The target was a bacterial DUF1330 domain-containing protein, possibly a single domain of a longer chain. The site comprised a helical surface and its neighboring loops, and the binder was a 64-residue helical minibinder. All structures and outcomes were computed, not measured, so every effect on binding is a prediction.

Target sequence: MSAFLIFHGTIIDADKFSEYAQAVPATLSPFDGSITLRGKADSVLCGKHQHAIIASLRFPDLQSAHGWYHSPAYQALIPKRDQAADFTVISYEALD

Starting binder sequence: SLEELLRRLEERLAELKARMNRIYQRWKAGGFKSDRAPGETMEPYATQASAVRAAIRRVRRLLA

Structure prediction before any mutation:
């Protein structure tokens, strides 16, 4: 019964985004989280969507995903994240 | 025995997950408006659960 978070983003400052992204993996370890997918949007085939990049982060369960997102270590990165990119973040329960 | 060790590890993992789930459910029931971030309260349990999951994976490989 796993969970995942989807980050839909648009990069504002590539150097700050690189700094943010390099710091994220260390924050995931206590919550057994991992980055499972990263991508660039090619085209919108149906519906409306304007973000250019995607990242998928997988966790053992919803409580771990929310624990990570609201952890002091990750929250400390959010000021840099917000300078670096505009994100929409959604938590999902996996339907395995 | 490795089988007994695996069973104890699985029981410990279930206990840790239940504690984390109680923290999450209370925060969710409060409409996600808690003054305290659930991550601060969960982190000690999450760290232990991660270590127990790693131990389970290793024991299962040895039993295969």

At the start, the binder's first helix lay against target Q63, S64, H66 and H70. Its second helix reached target G67, H70 and P72, the nonpolar loop residues P30 and F31, and the acidic D32 and D61. Each design was made from the running best, initially this starting binder, and compared with it. All substitutions were in the binder.

## Design 1

With Y24->K and A37->P, the design ranked lower. In the first helix, Y24 had rested against target L62, Q63 and H66, while A37 in the second met target H70. The new complex could not be modeled reliably. Proline can distort a helix and lysine lacks tyrosine's flat ring, but their effects could not be separated.

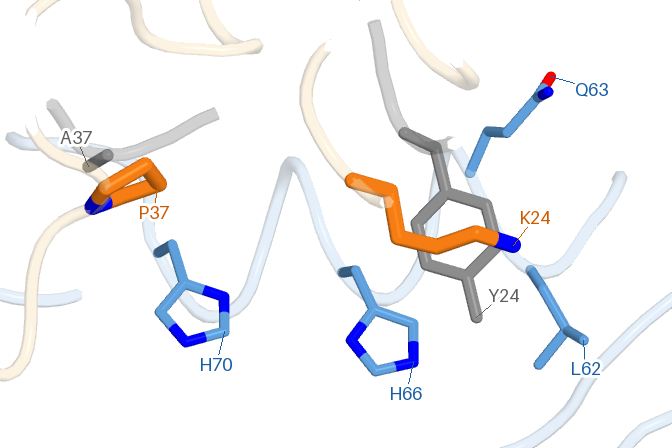
Y24->K and A37->P near target L62, Q63, H66 and H70, with old side chains gray, new ones orange and target residues blue. The close-ups each come from a single predicted structure, whose polar contacts are dashed; the text follows the consensus of the predictions, so the two can differ.

## Design 2

Combining N21->S and W27->N lowered the rank. These first-helix residues had contacted target Q63 (N21) and target H66 and H70 (W27). Both replacements were smaller and may have left that surface poorly covered, although no dependable pose emerged to show this.

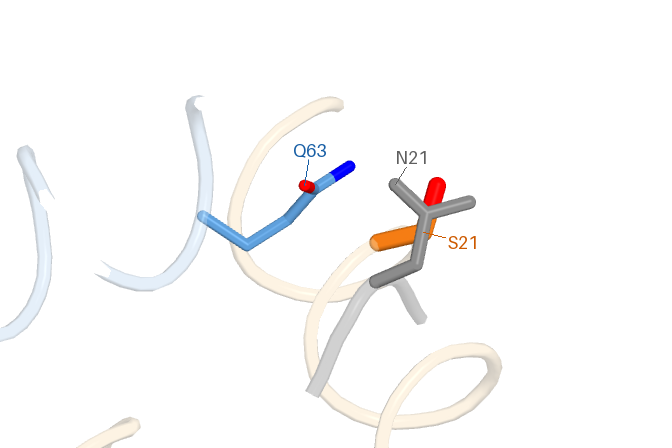
N21->S beside target Q63.

## Design 3

The pair A46->H and R57->E, both in the second helix, ranked lower. A46 had sat against target F31, whereas R57 had no persistent partner. The binder's placement became uncertain. Histidine may have been too bulky near F31, or the charge reversal may have been unfavorable near the acidic target loops.

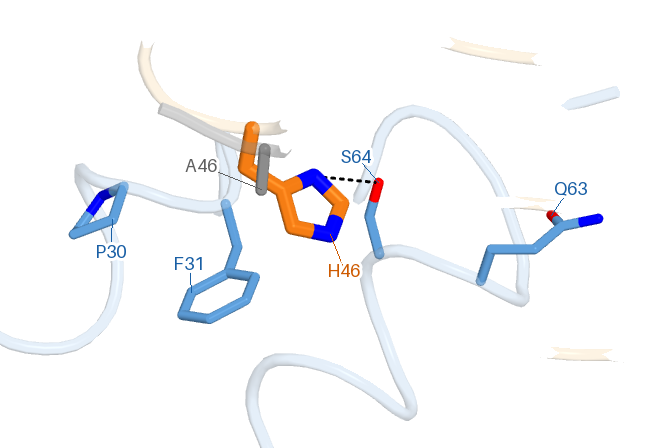
A46->H with target P30, F31, Q63 and S64.

## Design 4

M42->H with R53->Y ranked below the running best. M42 had lain against target Q63 and G67, and R53 had formed salt bridges with target D32 and D61. Histidine is less pliable than methionine, and tyrosine cannot supply arginine's charge. Either could have mattered, but the model gave no trustworthy arrangement.

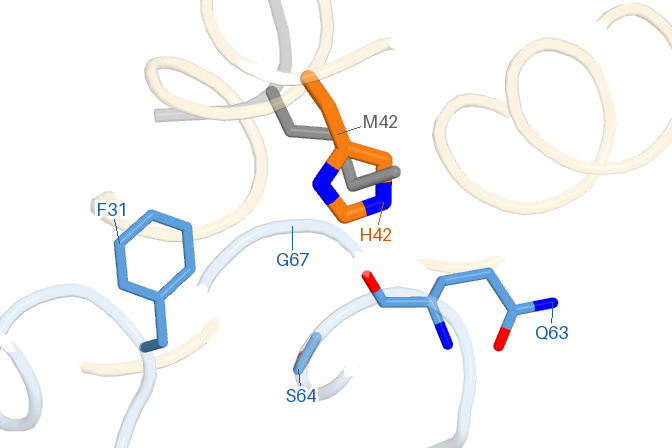
M42->H with target F31, Q63, S64 and G67.

## Design 5

Introducing W27->T and E43->I gave a lower rank. W27 had covered target H66 and H70, and E43 had leaned on target F31 from the second helix. The new contacts could not be resolved. Both incoming residues branch close to the backbone, which may have cost helical stability as well as reach.

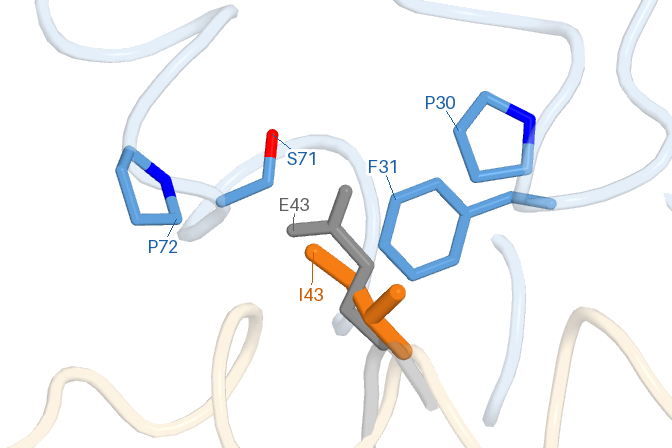
E43->I with target P30, F31, S71 and P72.

## Design 6

The design carrying E40->Y and M42->Y ranked lower. E40 had met target P72, and M42 target Q63 and G67. Rigid rings may have fitted less easily here than flexible chains, though the pose was too uncertain to locate a clash.

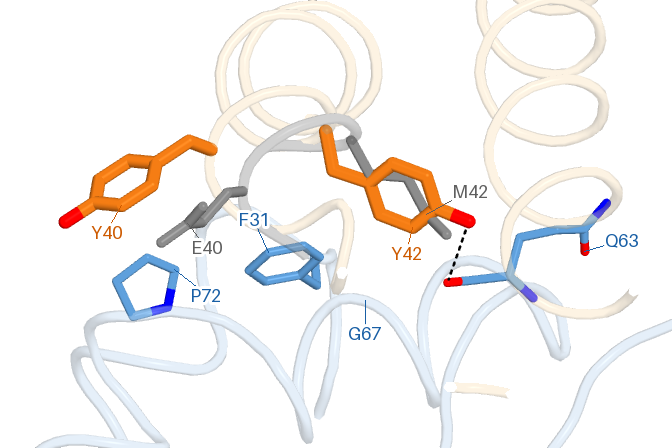
M42->Y and E40->Y with target F31, Q63, G67 and P72.

## Design 7

With W27->Y and P38->F, the design ranked far higher and became the running best. P38 had reached only target H70, whereas F38 spread over H66, G67 and H70. Glycine has no side chain, so G67 plausibly left room for a ring to lie against the target helix. Y27 gave up tryptophan's contact with target H66 but hydrogen-bonded to H70.

Elsewhere, binder Y24 gained a hydrogen bond to target H66, binder S50 gained one to the target S29 backbone, and binder D35 met target H70. Binder N21 and E40 drew back from target Q63 and P72, respectively. The gain could not be assigned to either substitution alone.

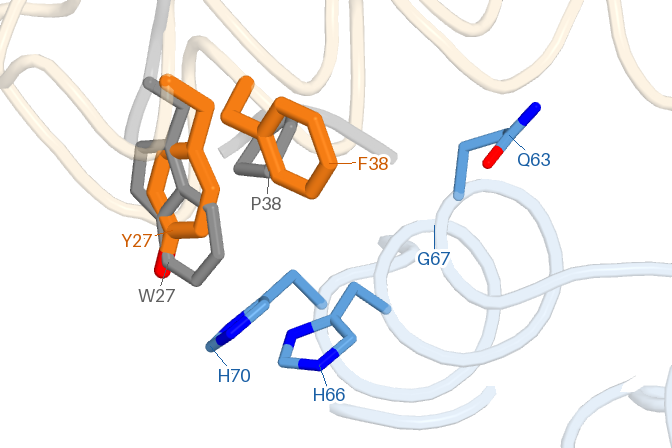
P38->F and W27->Y with target Q63, H66, G67 and H70.

## Design 8

F38->T together with E40->Q ranked far lower. T38 kept no lasting hold on the target, and the binder contacts gained at Y24, D35 and S50 disappeared. Q40 settled against target P72, and binder N21 and Y27 formed hydrogen bonds to target Q63 and H66, respectively. These additions apparently could not compensate for uncovering the surface around target G67.

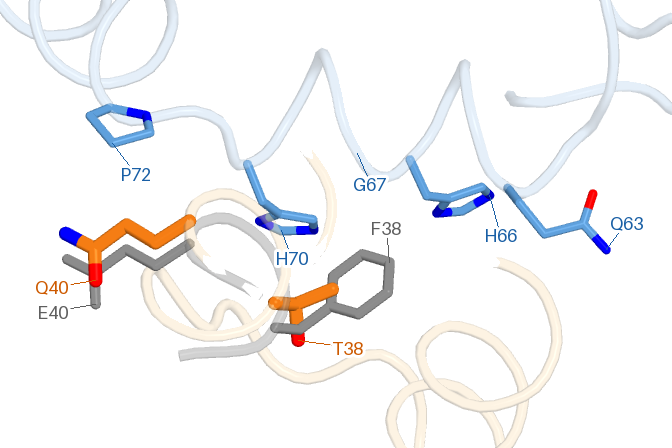
F38->T and E40->Q with target Q63, H66, G67, H70 and P72.

## Design 9

Pairing F38->I with A46->G sent the rank far lower. The complex was too uncertain to show what replaced the contacts of F38 with target H66, G67 and H70, or of A46 with target F31. Isoleucine is hydrophobic but not flat, so shape may have mattered at position 38, although glycine could also have loosened the helix.

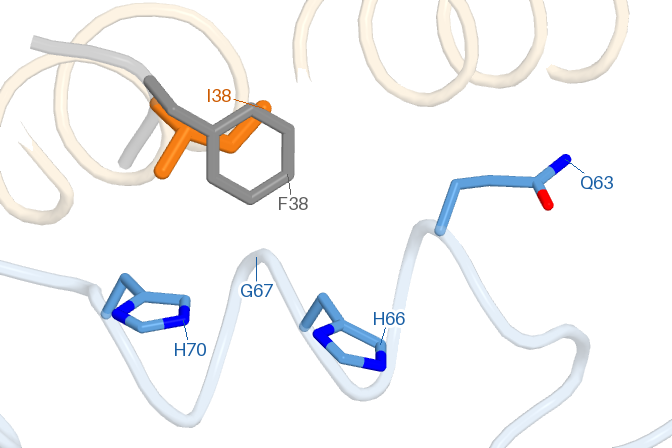
F38->I with target Q63, H66, G67 and H70.

## Design 10

E43->M and S50->N ranked lower. M43 kept glutamate's contact with target F31 and added P30. N50 also touched target P30, but lost serine's hydrogen bonds to the target S29 backbone and D32. In this pose, the extra nonpolar contact may not have offset the lost bonds or the larger residue at position 50.

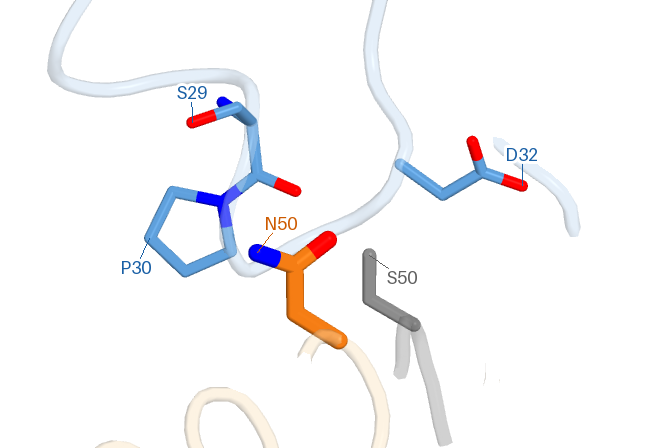
S50->N with target S29, P30 and D32.

## Design 11

The combination of F38->H and E43->R ranked far below the running best, and no reliable pose was found. Histidine offered a smaller, more polar ring to the target H66, G67 and H70 patch, while arginine reversed the charge beside target F31. The result was consistent with a preference for phenylalanine at position 38 but did not isolate it.

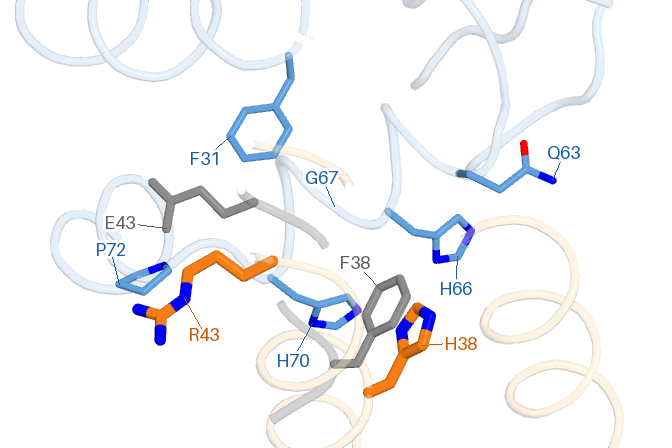
F38->H and E43->R with target F31, Q63, H66, G67, H70 and P72.

## Design 12

With E40->D and A49->F, the rank was far lower. In the second helix, E40 had only grazed target P72, and A49 target D32. Losing such light contacts seemed insufficient to explain the drop. A large ring beside the acidic loop may have obstructed docking, but the binder could not be placed with confidence.

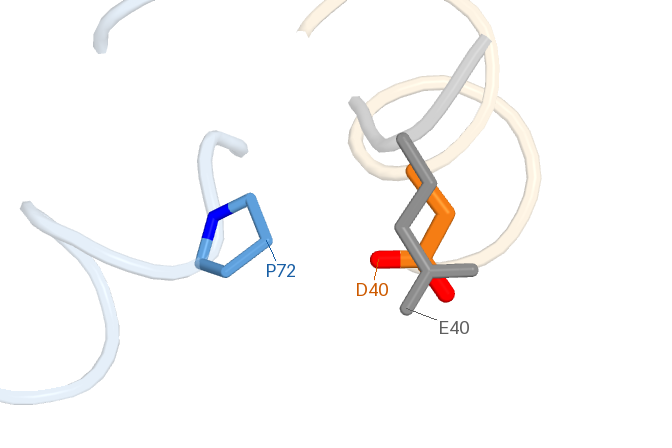
E40->D beside target P72.

## Design 13

M20->F with D35->E ranked far lower. F20, in the first helix, stayed against target Q63, and E35, in the second, added a hydrogen bond to its contact with target H70. Binder N21 hydrogen-bonded to target Q63 and binder E40 regained target P72, while binder Y24 lost its bond to target H66. These contacts did not explain so large a decline.

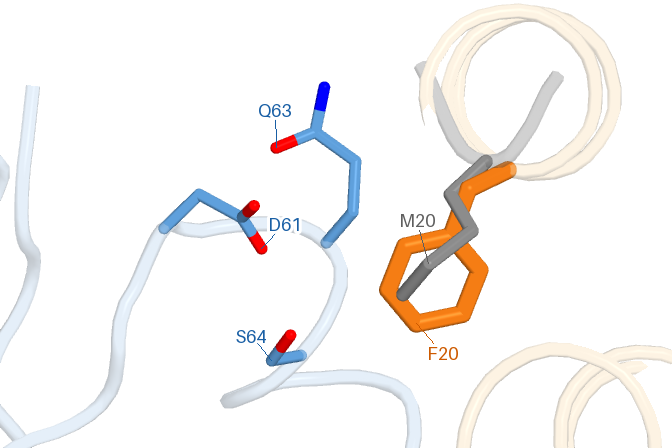
M20->F with target D61, Q63 and S64.

## Design 14

K17->Q and D35->N left the rank essentially unchanged, and the running best was retained. Q17 brushed target Q63 from the first helix as lysine had, and N35 rested against target H70 as aspartate had. Neither charge appeared essential to these contacts.

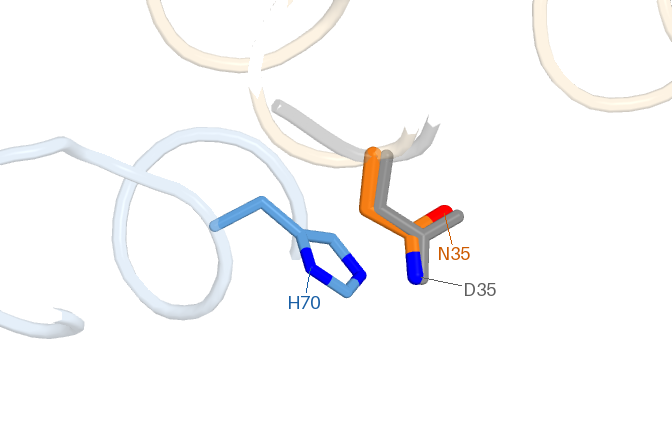
D35->N beside target H70.

## Design 15

The design with E43->R and S50->V ranked far lower and could not be positioned reliably. E43 had adjoined target F31, and S50 had hydrogen-bonded to target S29 and D32. Valine removed the hydroxyl and added branched bulk near the loop. Arginine at position 43 had also appeared in design 11, so it too was suspect.

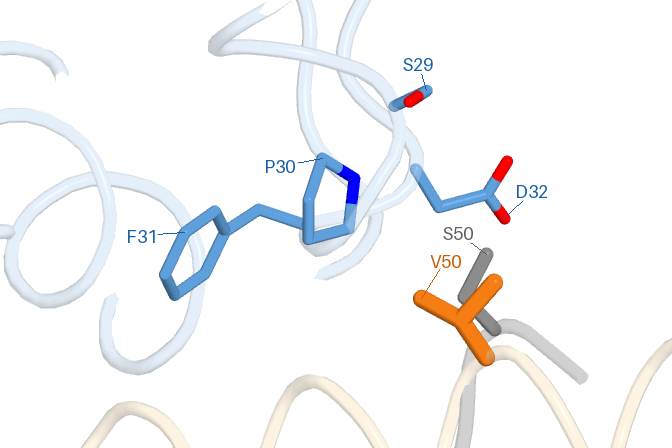
S50->V with target S29, P30, F31 and D32.

## Design 16

N21->L with Y27->L ranked about level with the running best and was not carried forward. L21 made fuller contact with target Q63, and binder R53 settled against target D32. L27 only skimmed target H66 and lost tyrosine's hydrogen bond to H70. Unless these effects canceled, that bond was dispensable, suggesting that F38 had supplied much of the gain in design 7.

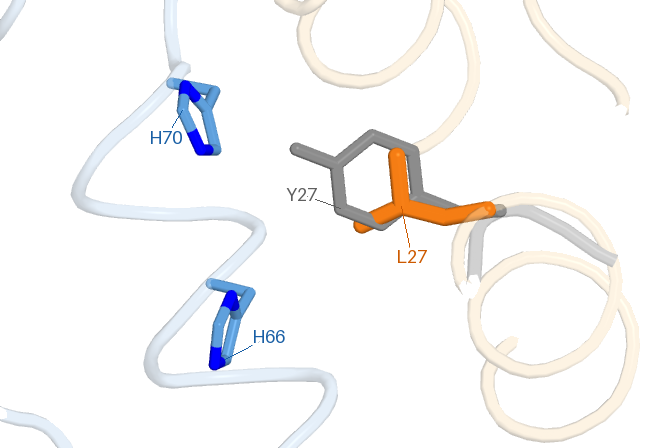
Y27->L with target H66 and H70.

## Design 17

Y24->K and S50->A ranked higher, giving a new running best. Y24 had lain against target L62, Q63 and H66, with a hydrogen bond to H66. K24 kept Q63, formed a salt bridge with target D61 and hydrogen-bonded to target S64, a good match for a long, positive side chain. A50 gave up serine's hydrogen bonds and lightly touched target P30.

The pose shifted: binder Y27 moved its hydrogen bond from target H70 to H66, and binder K28 reached target Q63. Binder F38 lost target H70, and binder M42 lost target G67. Y24->K had ranked lower in design 1, so its effect probably depended on the partner substitution or the surrounding sequence.

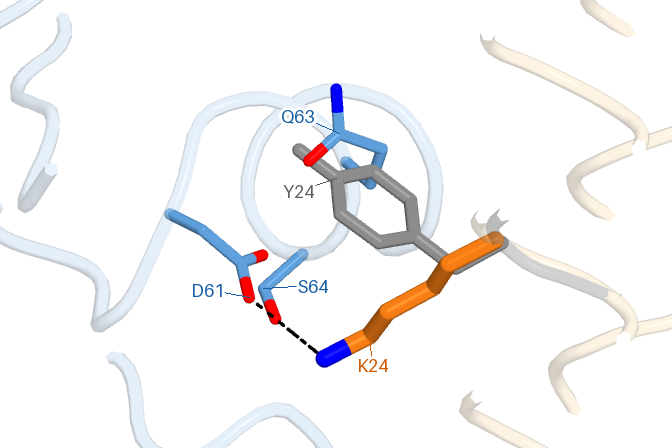
Y24->K with target D61, Q63 and S64, the old binder superimposed on the new pose.

## Design 18

Adding K24->T and A46->M drove the rank far lower and left the pose unresolved. Threonine was short and uncharged, unable to reproduce lysine's salt bridge with target D61. Methionine introduced bulk where alanine already met target P30 and F31. Either change could have disrupted the fit.

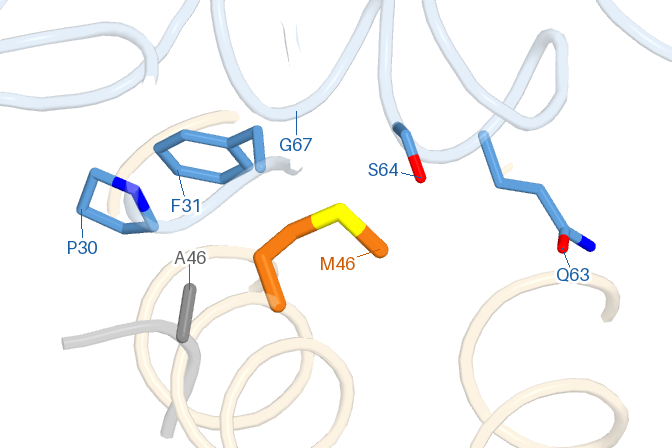
A46->M with target P30, F31, Q63, S64 and G67.

## Design 19

With A46->G and T47->V, the design ranked higher and became the running best. G46 kept only a faint contact with target P30, whereas V47 sat firmly against that proline, which threonine had merely brushed. Binder M42 gained target F31 and binder A50 gained target S29, although binder R53 lost its salt bridge with target D32. Removing a methyl group at 46 and replacing a hydroxyl with a methyl at 47 may together have improved the fit to this nonpolar loop.

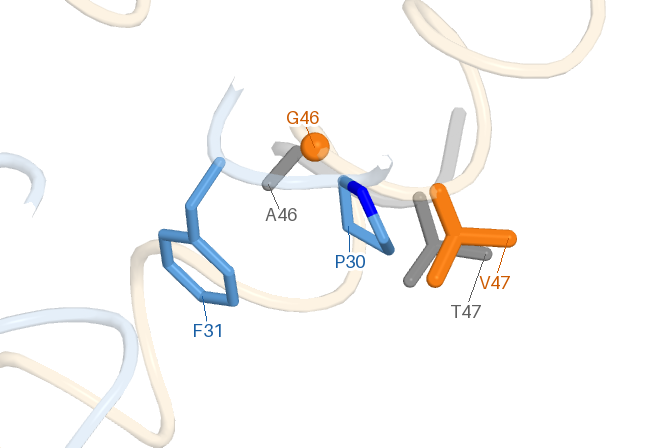
A46->G and T47->V with target P30 and F31.

## What the predictions favored

Design 19 was the overall best, ranking far higher than the start, with a confidently predicted interface. It carried Y24->K, W27->Y, P38->F, A46->G, T47->V and S50->A.

Final binder sequence: SLEELLRRLEERLAELKARMNRIKQRYKAGGFKSDRAFGETMEPYGVQAAAVRAAIRRVRRLLA

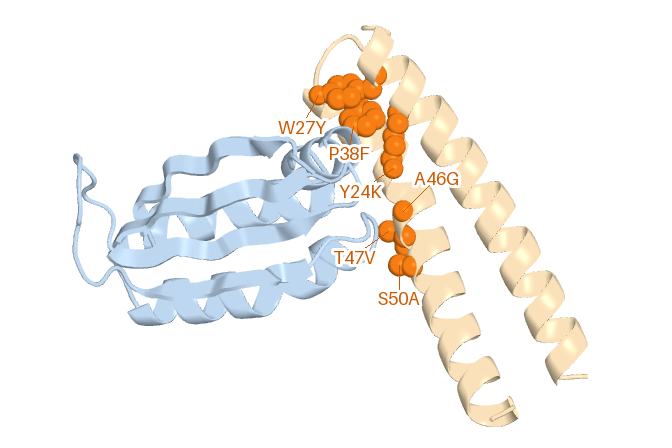
The final complex, with the target pale blue, the binder pale orange and side chains that differ from the start as orange spheres.

On the target helix, the predictions favored a flat, hydrophobic ring at binder position 38, covering target Q63, H66 and G67. In the final pose they also favored lysine at binder position 24, paired with target D61 and S64. Binder position 27 bordered target H66 and accommodated tyrosine or, in the earlier pose, leucine. Binder D35, R36, E40 and E43 lined the edge from target H70 to Q75.

Against target S29, P30 and F31, the predictions favored a close, largely nonpolar surface, with methionine at binder position 42, glycine at 46, valine at 47 and alanine at 50. They disfavored designs that replaced F38, enlarged positions 46, 49 or 50, or placed a ring at 42 or arginine at 43. Because substitutions were always paired, these preferences remained inferences, and additional hydrogen bonds alone did not ensure a higher rank.